# Fitting a nanobody to an octopus TIR domain protein

The target is a TIR domain-containing protein from octopus, and the sequence used may be just one domain of it. The site combines an acidic helix with neighbouring loops and helices.

Target sequence: MTSNEYDFFLHFSKEDYETAEEVLHILEQEYPHRKLKGYICDRDFDCIGSKFELDEVIKDIDIIFVIFSQNSERDKEFMYMNSLIMKIHLENEETKKTIPIYIDEDVVDKCIFKTLQGINYNSKNFLSKMKTIFR

Starting nanobody: QVQLVESGGGLVQPGGSLRLSCAASGITFNNYRAGWYRQAPGKQRELVARSYIYGFLIYADSVKGRFTISRDNDKSTVYLQMNSLKPEDTAVYYCNIKPARGSSSENYNSWGQGTQVTVSS

Here is the predicted structure of the unmutated complex.
């Protein structure tokens, strides 16, 4: 079976593409002592239409990043996927870790993932926090 | 208010080099994305290069290997080193500074007035 093909799943609204590019670069190209590979929904393929499809994509992926911003609240597809991710997270709390990345601090209270420990993209500690998630 | 001043444009022969500078006032540069765009007559403005907050750099395919973006956060200045210039690089070059926020409000984007680059023999 093809387990461990991807180290993380990165979920973001299309409005946050610039931040997602940088996060992906940090994780895949600048991670110390490891070569990480992320899964990103490809625009050329409908990534996920149901919880079943999401389960199959991330069944062997333990780390899920979600980039959250003021703009992402208005993205219906992004918000739908967040609800699916949260349901899968609650079903797999012992093995999966969902990490919100907040572009703006003022959106934390509006995020479905607000009870989870997140990372502030604009903090001085962002880079060091990101580089400690994987061993 | 943020004010952006571009400099370094001019007339140059094919194969020549220019270095553009964009100095920003009124901000600390650390949490800003900075970039260079260009607009040729009759064409839409296009991205040339962008410098992200944490060191990620992107370039248009047409300039890769010839142009280098850099920044000096202490001087709030972004640079574009342009080598091996071609006639198709002729355009007005604009500096753009954008805070790294998830808001799409255009009030957060700042543009300079532009500097003309002309490449002809």
């Amino acid at each position: 079976m093809t387990s461990n093909e991807y180290d993380f799943f990165l979920h973001f609204s299309k409005e946050d593409y610039e931040t997602a590019e940088e996060v992906l670069h940090i994780l895949e190209q600048e991670y110390p002592h490891r070569k990480l590979k992320g899964y990103i929904c490809d625009r050329d393929f409908d990534c996920i239409g149901s919880k079943f499809e999401l389960d199959e994509v991330i069944k062997d992926i333990d780390i899920i990043f979600v980039i959250f911003s003021q703009n992402s609240e208005r993205d219906k597809e992004f918000m739908y996927m967040n609800s699916l991710i949260m349901k899968i997270h609650l079903e797999n709390e012992e093995t999966k870790k969902t990490i919100p990345i907040y572009i703006d601090e003022d959106v934390v209270d509006k995020c479905i993932f607000k009870t989870l420990q997140g990372i502030n993209y604009n903090s001085k500690n962002f880079l060091s926090k990101m580089k400690t998630i994987f061993r | 208010q943020v004010q952006l001043v571009e400099s370094g444009g001019g007339l140059v022969q094919p194969g020549g080099s220019l270095r553009l500078s964009c100095a920003a006032s009124g901000i600390t540069f650390n949490n800003y994305r900075a970039g260079w765009y260009r607009q040729a007559p009759g064409k839409q403005r296009e991205l040339v290069a962008r410098s992200y907050i944490y060191g990620f750099l992107i370039y248009a395919d047409s300039v890769k290997g010839r142009f280098t973006i850099s920044r000096d956060n202490d001087k709030s200045t972004v640079y574009l080193q342009m080598n091996s210039l071609k006639p198709e690089d002729t355009a007005v070059y604009y500096c753009n500074i954008k805070p790294a926020r998830g808001s799409s409000s255009e009030n957060y984007n700042s543009w300079g007035q532009g500097t003309q680059v002309t490449v002809s023999s």

All structures and binding outcomes here come from computation, and none is measured. Numbering runs sequentially along each chain, with no antibody scheme, and residues belong to the nanobody unless labelled as the target's. Each variant is made from, and compared with, the parent sequence, meaning the best design so far. The nanobody's binding loops are CDR1, CDR2 and CDR3.

## Along the acidic helix

I58→K changes a CDR2 isoleucine that only grazes target E21. The thing to know about this edit is that it greatly strengthens the predicted interaction, and it enters the parent sequence. Lysine lies against target E21 and forms a salt bridge with it, so matching charges probably explain the gain.

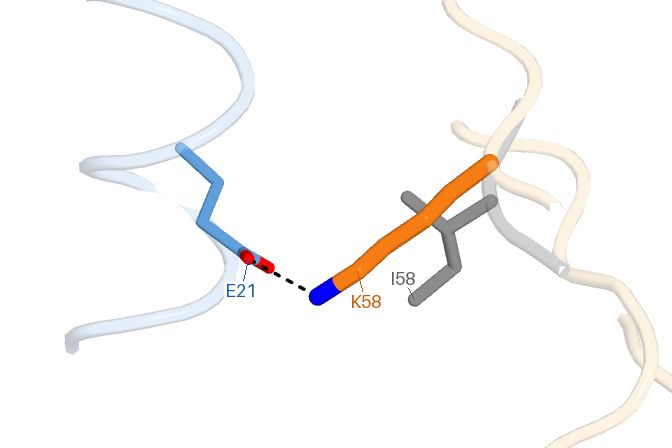
I58→K beside target E21, with the old side chain gray, the new one orange and the target residue blue. These views use one predicted model apiece and draw its polar contacts as dashes; the discussion ignores those that don't recur across predictions.

R33→I + G55→D replaces a CDR1 arginine that salt-bridges target E18 and hydrogen-bonds to target T19 and Y121, plus a glycine that brushes target E22. As for this pair, predicted binding is looser, and the parent sequence stands. I33 keeps only packing against target E18. Lost polar contacts could be responsible, as could placing an aspartate near a glutamate.

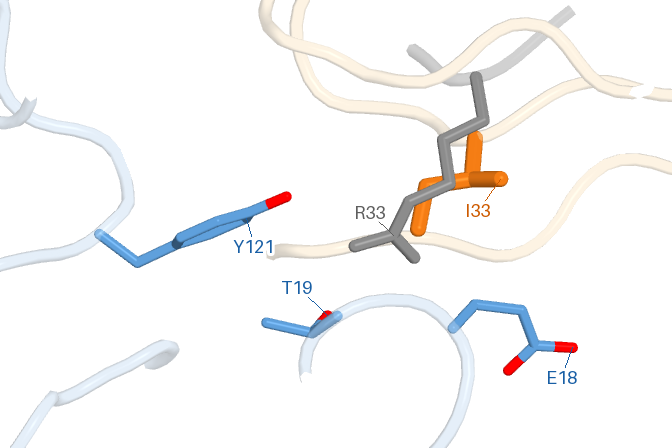
R33→I with target E18, T19 and Y121.

## The CDR3 edge and the CDR2 face

A100→T + G102→S alters two CDR3 residues whose backbones hydrogen-bond to target N122 and D104, respectively. Against the target, this form is predicted to perform better than the parent sequence, and both edits carry forward. T100 rests against target Y121 and bonds to target N122, while S102 adds hydrogen bonds to target D104 and the target Q70 backbone. Small hydroxyl groups plausibly suit this polar edge, though either edit could supply the benefit.

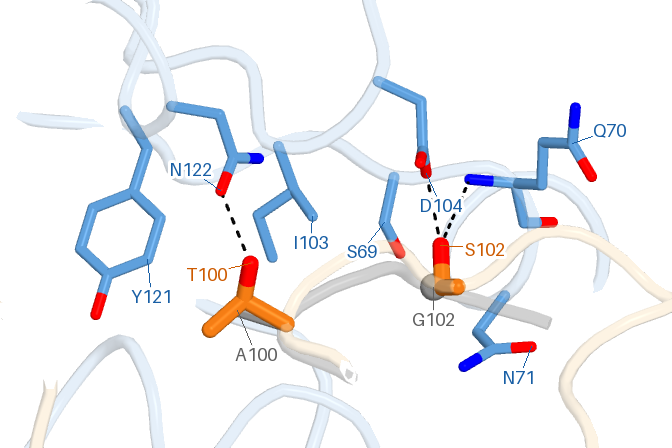
A100→T + G102→S among target Q70, D104, Y121 and N122.

R50→L + Y52→R removes a salt bridge to target E18, along with a tyrosine that lies against target E18 and E22 and hydrogen-bonds to target E21. The variant is predicted to bind far worse and is dropped. L50 finds no stable contact. R52 makes salt bridges to target E21 and E22, yet I53 and Y54 lose their backbone bonds to target E22. Added charge pairs apparently cannot make up for a disturbed fit.

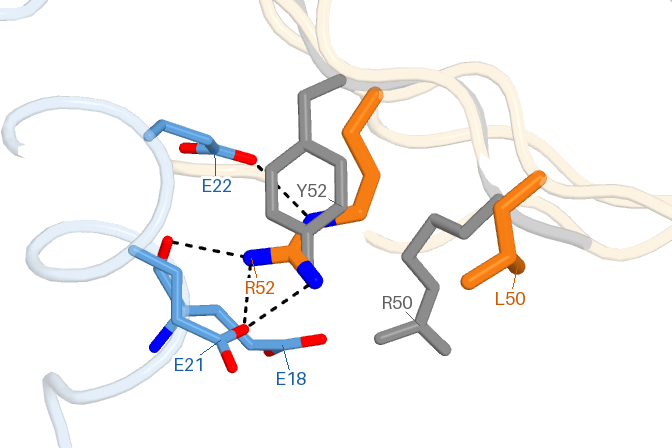
R50→L + Y52→R facing target E18, E21 and E22.

R101→S + S102→A changes an arginine resting on target N122 and the serine bonded to target Q70 and D104. The thing to know here is that the modelled interaction stays about the same, so the parent sequence remains. S101 hydrogen-bonds to target D104, and A102 keeps its backbone bond there, which may offset the losses.

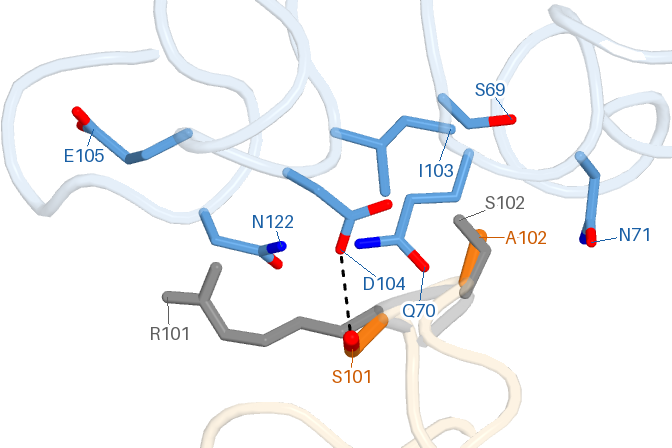
R101→S + S102→A near target Q70, D104 and N122.

Y54→T + K58→V replaces the lysine paired with target E21 and a tyrosine nestled among target E22, I26, Y121 and F126. That tyrosine also bonds to the backbone of target Y121 and S123. On this binder, the pair gives much looser predicted binding and is discarded. No reliable bound arrangement emerges, so the cause is uncertain, though losing both a packed ring and a salt bridge is a likely one.

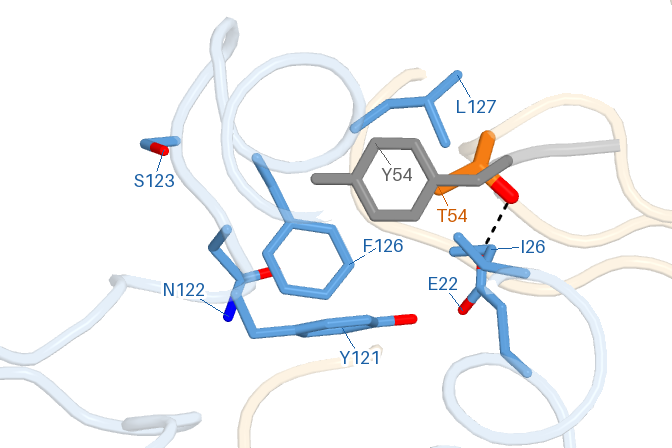
Y54→T amid target E22, I26, Y121, S123 and F126.

F56→L + S103→K edits a ring lying against target E21, E22 and H25, and a serine skimming target Q70 and D104. Against the target, this form is predicted to perform on a par with the parent sequence, which is retained. L56 preserves the ring's contacts, and K103 leans on target Q70. Position 56 may need hydrophobic bulk more than aromaticity.

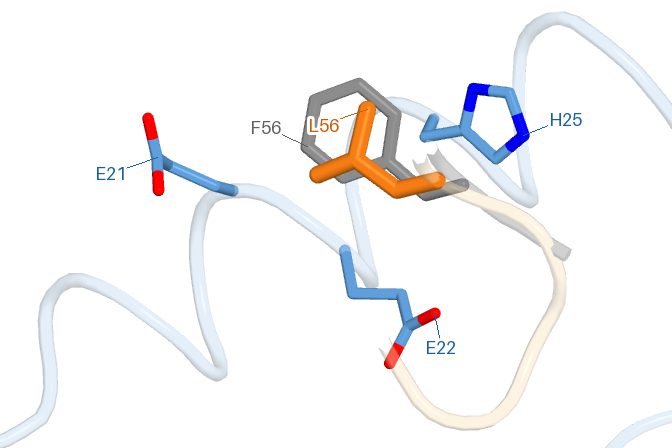
F56→L against target E21, E22 and H25.

R101→H + S102→A again changes the arginine on target N122 and the serine bonded to target Q70 and D104. The variant is expected to bind about as well and is not adopted. H101 makes only glancing contacts, while A102 meets target N71 and keeps the backbone bond to target D104. Neither original side chain appears essential.

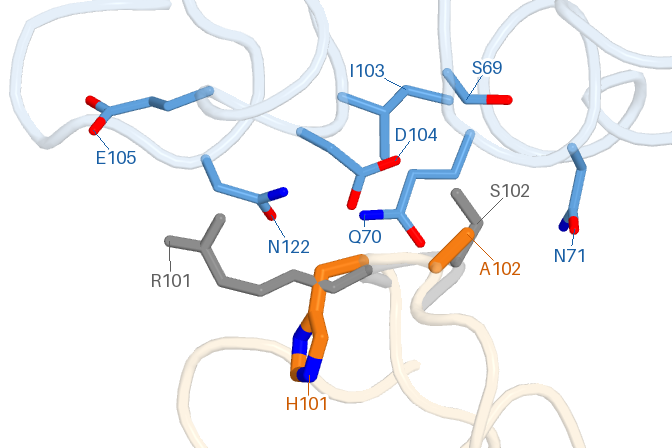
R101→H + S102→A near target N71, D104 and N122.

## Around the glutamates and nearby loops

N31→D + Y52→D replaces an asparagine that just reaches target N122 and the tyrosine spanning target E18, E21 and E22. The thing to know about this pair is that it sharply weakens the predicted interaction, so it is left behind. The variant has no dependable placement. Repulsion between D52 and the glutamates is plausible, but the two edits cannot be separated.

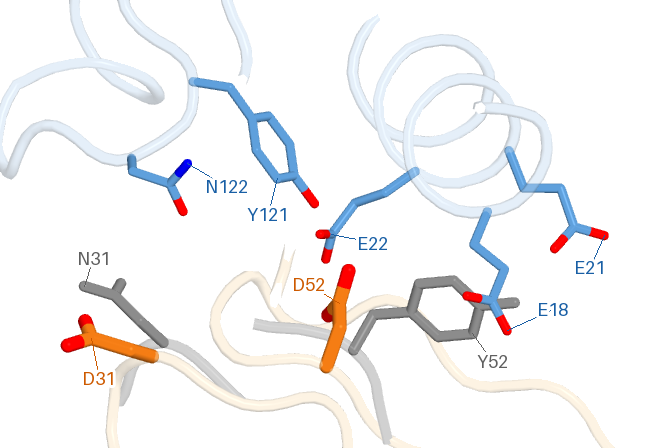
N31→D + Y52→D laid onto the parent sequence's pose, with target E18, E21, E22 and N122.

Y52→I + S102→N swaps that same tyrosine and the serine contacting target Q70 and D104. For these edits, computed binding is far looser, and neither is kept. N102 gains hydrogen bonds to target D16 and S69, but I52 touches only target E22. I53 and Y54 again lose their backbone bonds to target E22, suggesting that Y52 helps seat CDR2.

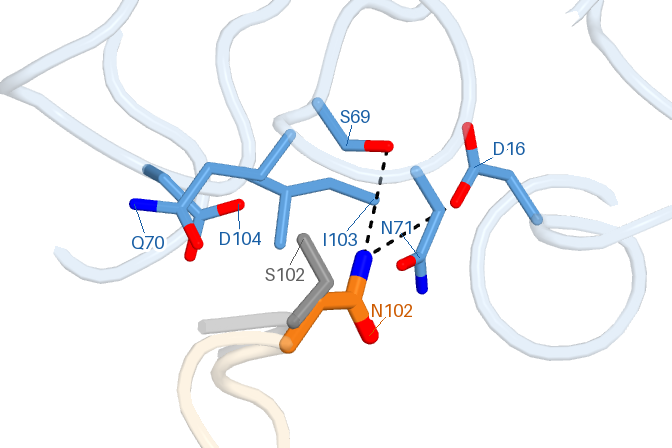
S102→N with target D16, S69, N71 and D104.

N31→S + K98→N changes the asparagine at the fringe of target N122 and a lysine salt-bridged to target E18. Against the target, this form performs much like the parent sequence in the prediction and does not replace it. S31 has no lasting contact, and N98 hydrogen-bonds to target E18. A neutral polar partner seems sufficient there.

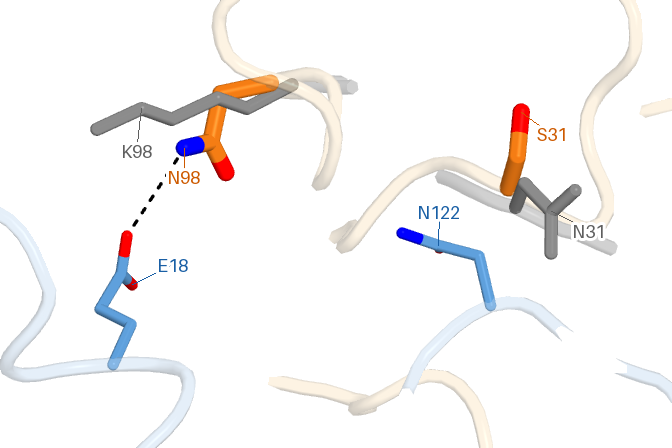
N31→S + K98→N with target E18 and N122.

## Between the helix and target Y121

R33→F + I53→R replaces the arginine bonded to target E18, T19 and Y121, and an isoleucine that touches target Y121 and bonds through its backbone to target E22. The variant is predicted to bind better and becomes the parent sequence. F33 lies against target E18 and Y121. R53 keeps the isoleucine's contacts and adds hydrogen bonds to the side chain and backbone of target N122, while R50 shifts its salt bridge from target E18 to E21. Both the ring's packing and the new bonds may contribute.

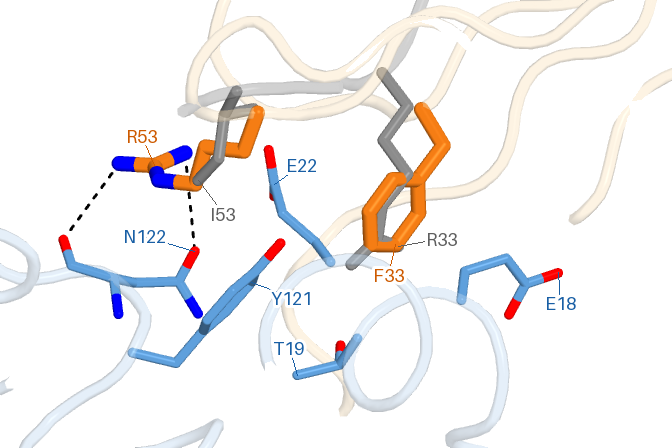
R33→F + I53→R among target E18, E22, Y121 and N122.

R50→I + Y54→F removes an arginine now contacting target Y17, E18 and E21, plus the hydroxyl of the tyrosine bonded to the backbone of target Y121 and S123. The thing to know is that the modelled interaction weakens greatly, so the parent sequence holds. I50 scarcely reaches target E18, and F54 keeps the ring's packing but loses those two hydrogen bonds. Either set of lost polar contacts could explain the drop.

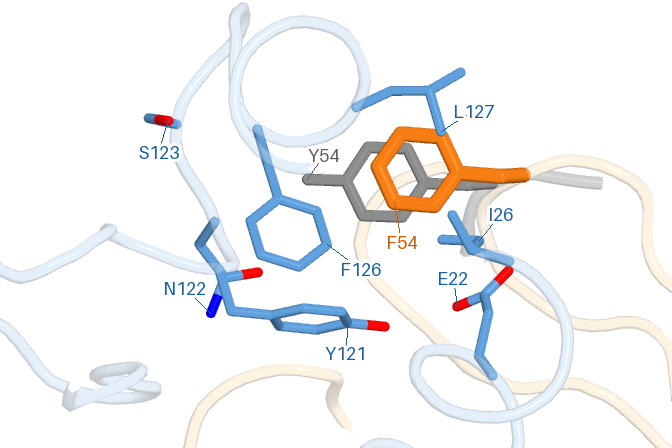
Y54→F beside target Y121, S123, F126 and L127.

Y54→N changes that tyrosine alone, including the ring set against target E22, Y121, F126 and L127. With this edit, predicted binding is much looser, and the tyrosine stays. N54 only hydrogen-bonds to target E22, and R53 loses its backbone bond to that residue. Asparagine is probably too short to fill the space and reach the target's loop.

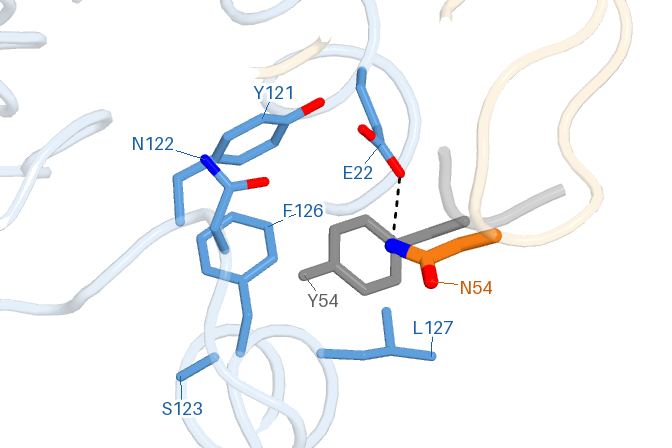
Y54→N with target E22, Y121, S123 and F126.

F33→T shrinks the side chain spanning target E18 and Y121. Against the target, this form is predicted to perform far worse than the parent sequence and is set aside. T33 makes no consistent contact, and R53 loses its packing against target Y121. Reach seems to matter, since arginine and phenylalanine at position 33 both contact target Y121, whereas isoleucine and threonine do not.

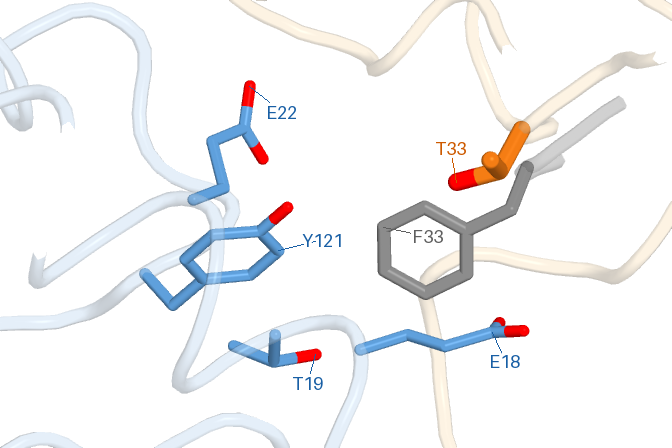
F33→T near target E18 and Y121.

Y52→R, this time alone, replaces the tyrosine lying across target E18, E21 and E22. The variant is predicted to bind far worse and is not carried forward. There is no trustworthy bound structure to explain why, but the result suggests that positive charge cannot substitute for this ring, even among glutamates.

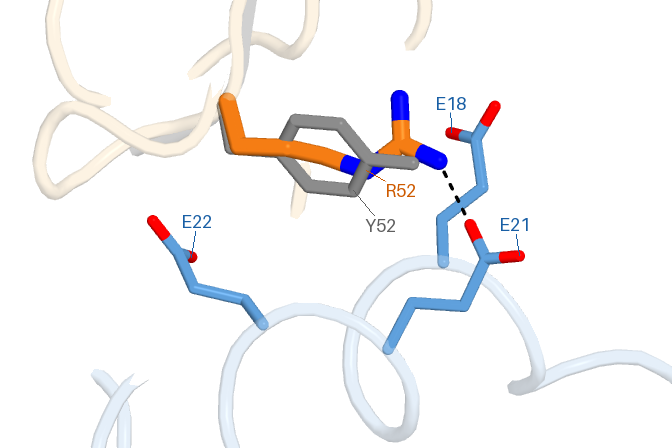
Y52→R with target E18, E21 and E22.

## The whole interface

The best design carries R33→F + I53→R + I58→K + A100→T + G102→S. It is predicted to bind far better than the starting nanobody, with a confidently modelled interface.

Final sequence: QVQLVESGGGLVQPGGSLRLSCAASGITFNNYFAGWYRQAPGKQRELVARSYRYGFLKYADSVKGRFTISRDNDKSTVYLQMNSLKPEDTAVYYCNIKPTRSSSSENYNSWGQGTQVTVSS

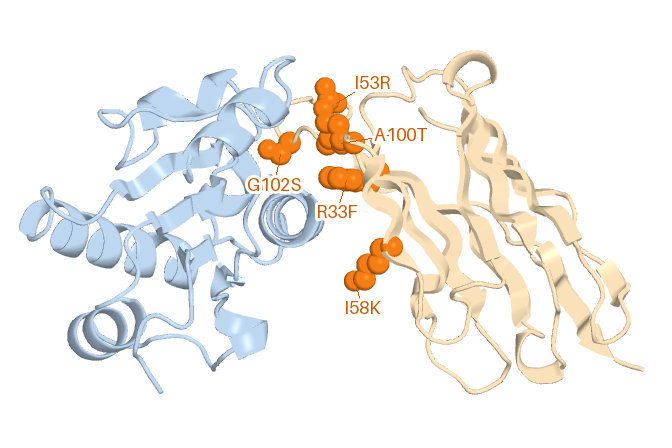
The final complex, with the target pale blue, the nanobody pale orange and side chains that differ from the start as orange spheres.

The predictions favor an aromatic core: Y52 across the target's glutamates, Y54 between its helix and loop, and F33 reaching target Y121. Around that core, they favor positive K58 beside target E21. Arginines at 50 and 53, and small polar residues at 100 and 102, also appear suitable, though that evidence comes only from paired edits.

The edges look more forgiving, tolerating leucine at 56, asparagine at 98 and several changes from 101 to 103. The predictions argue against shrinking positions 33 and 54, replacing Y52 and, less certainly, adding acidic side chains beside the acidic helix. Positive charge appears useful on this target where it leaves the aromatic packing and CDR2's backbone bonds to target E22 largely intact.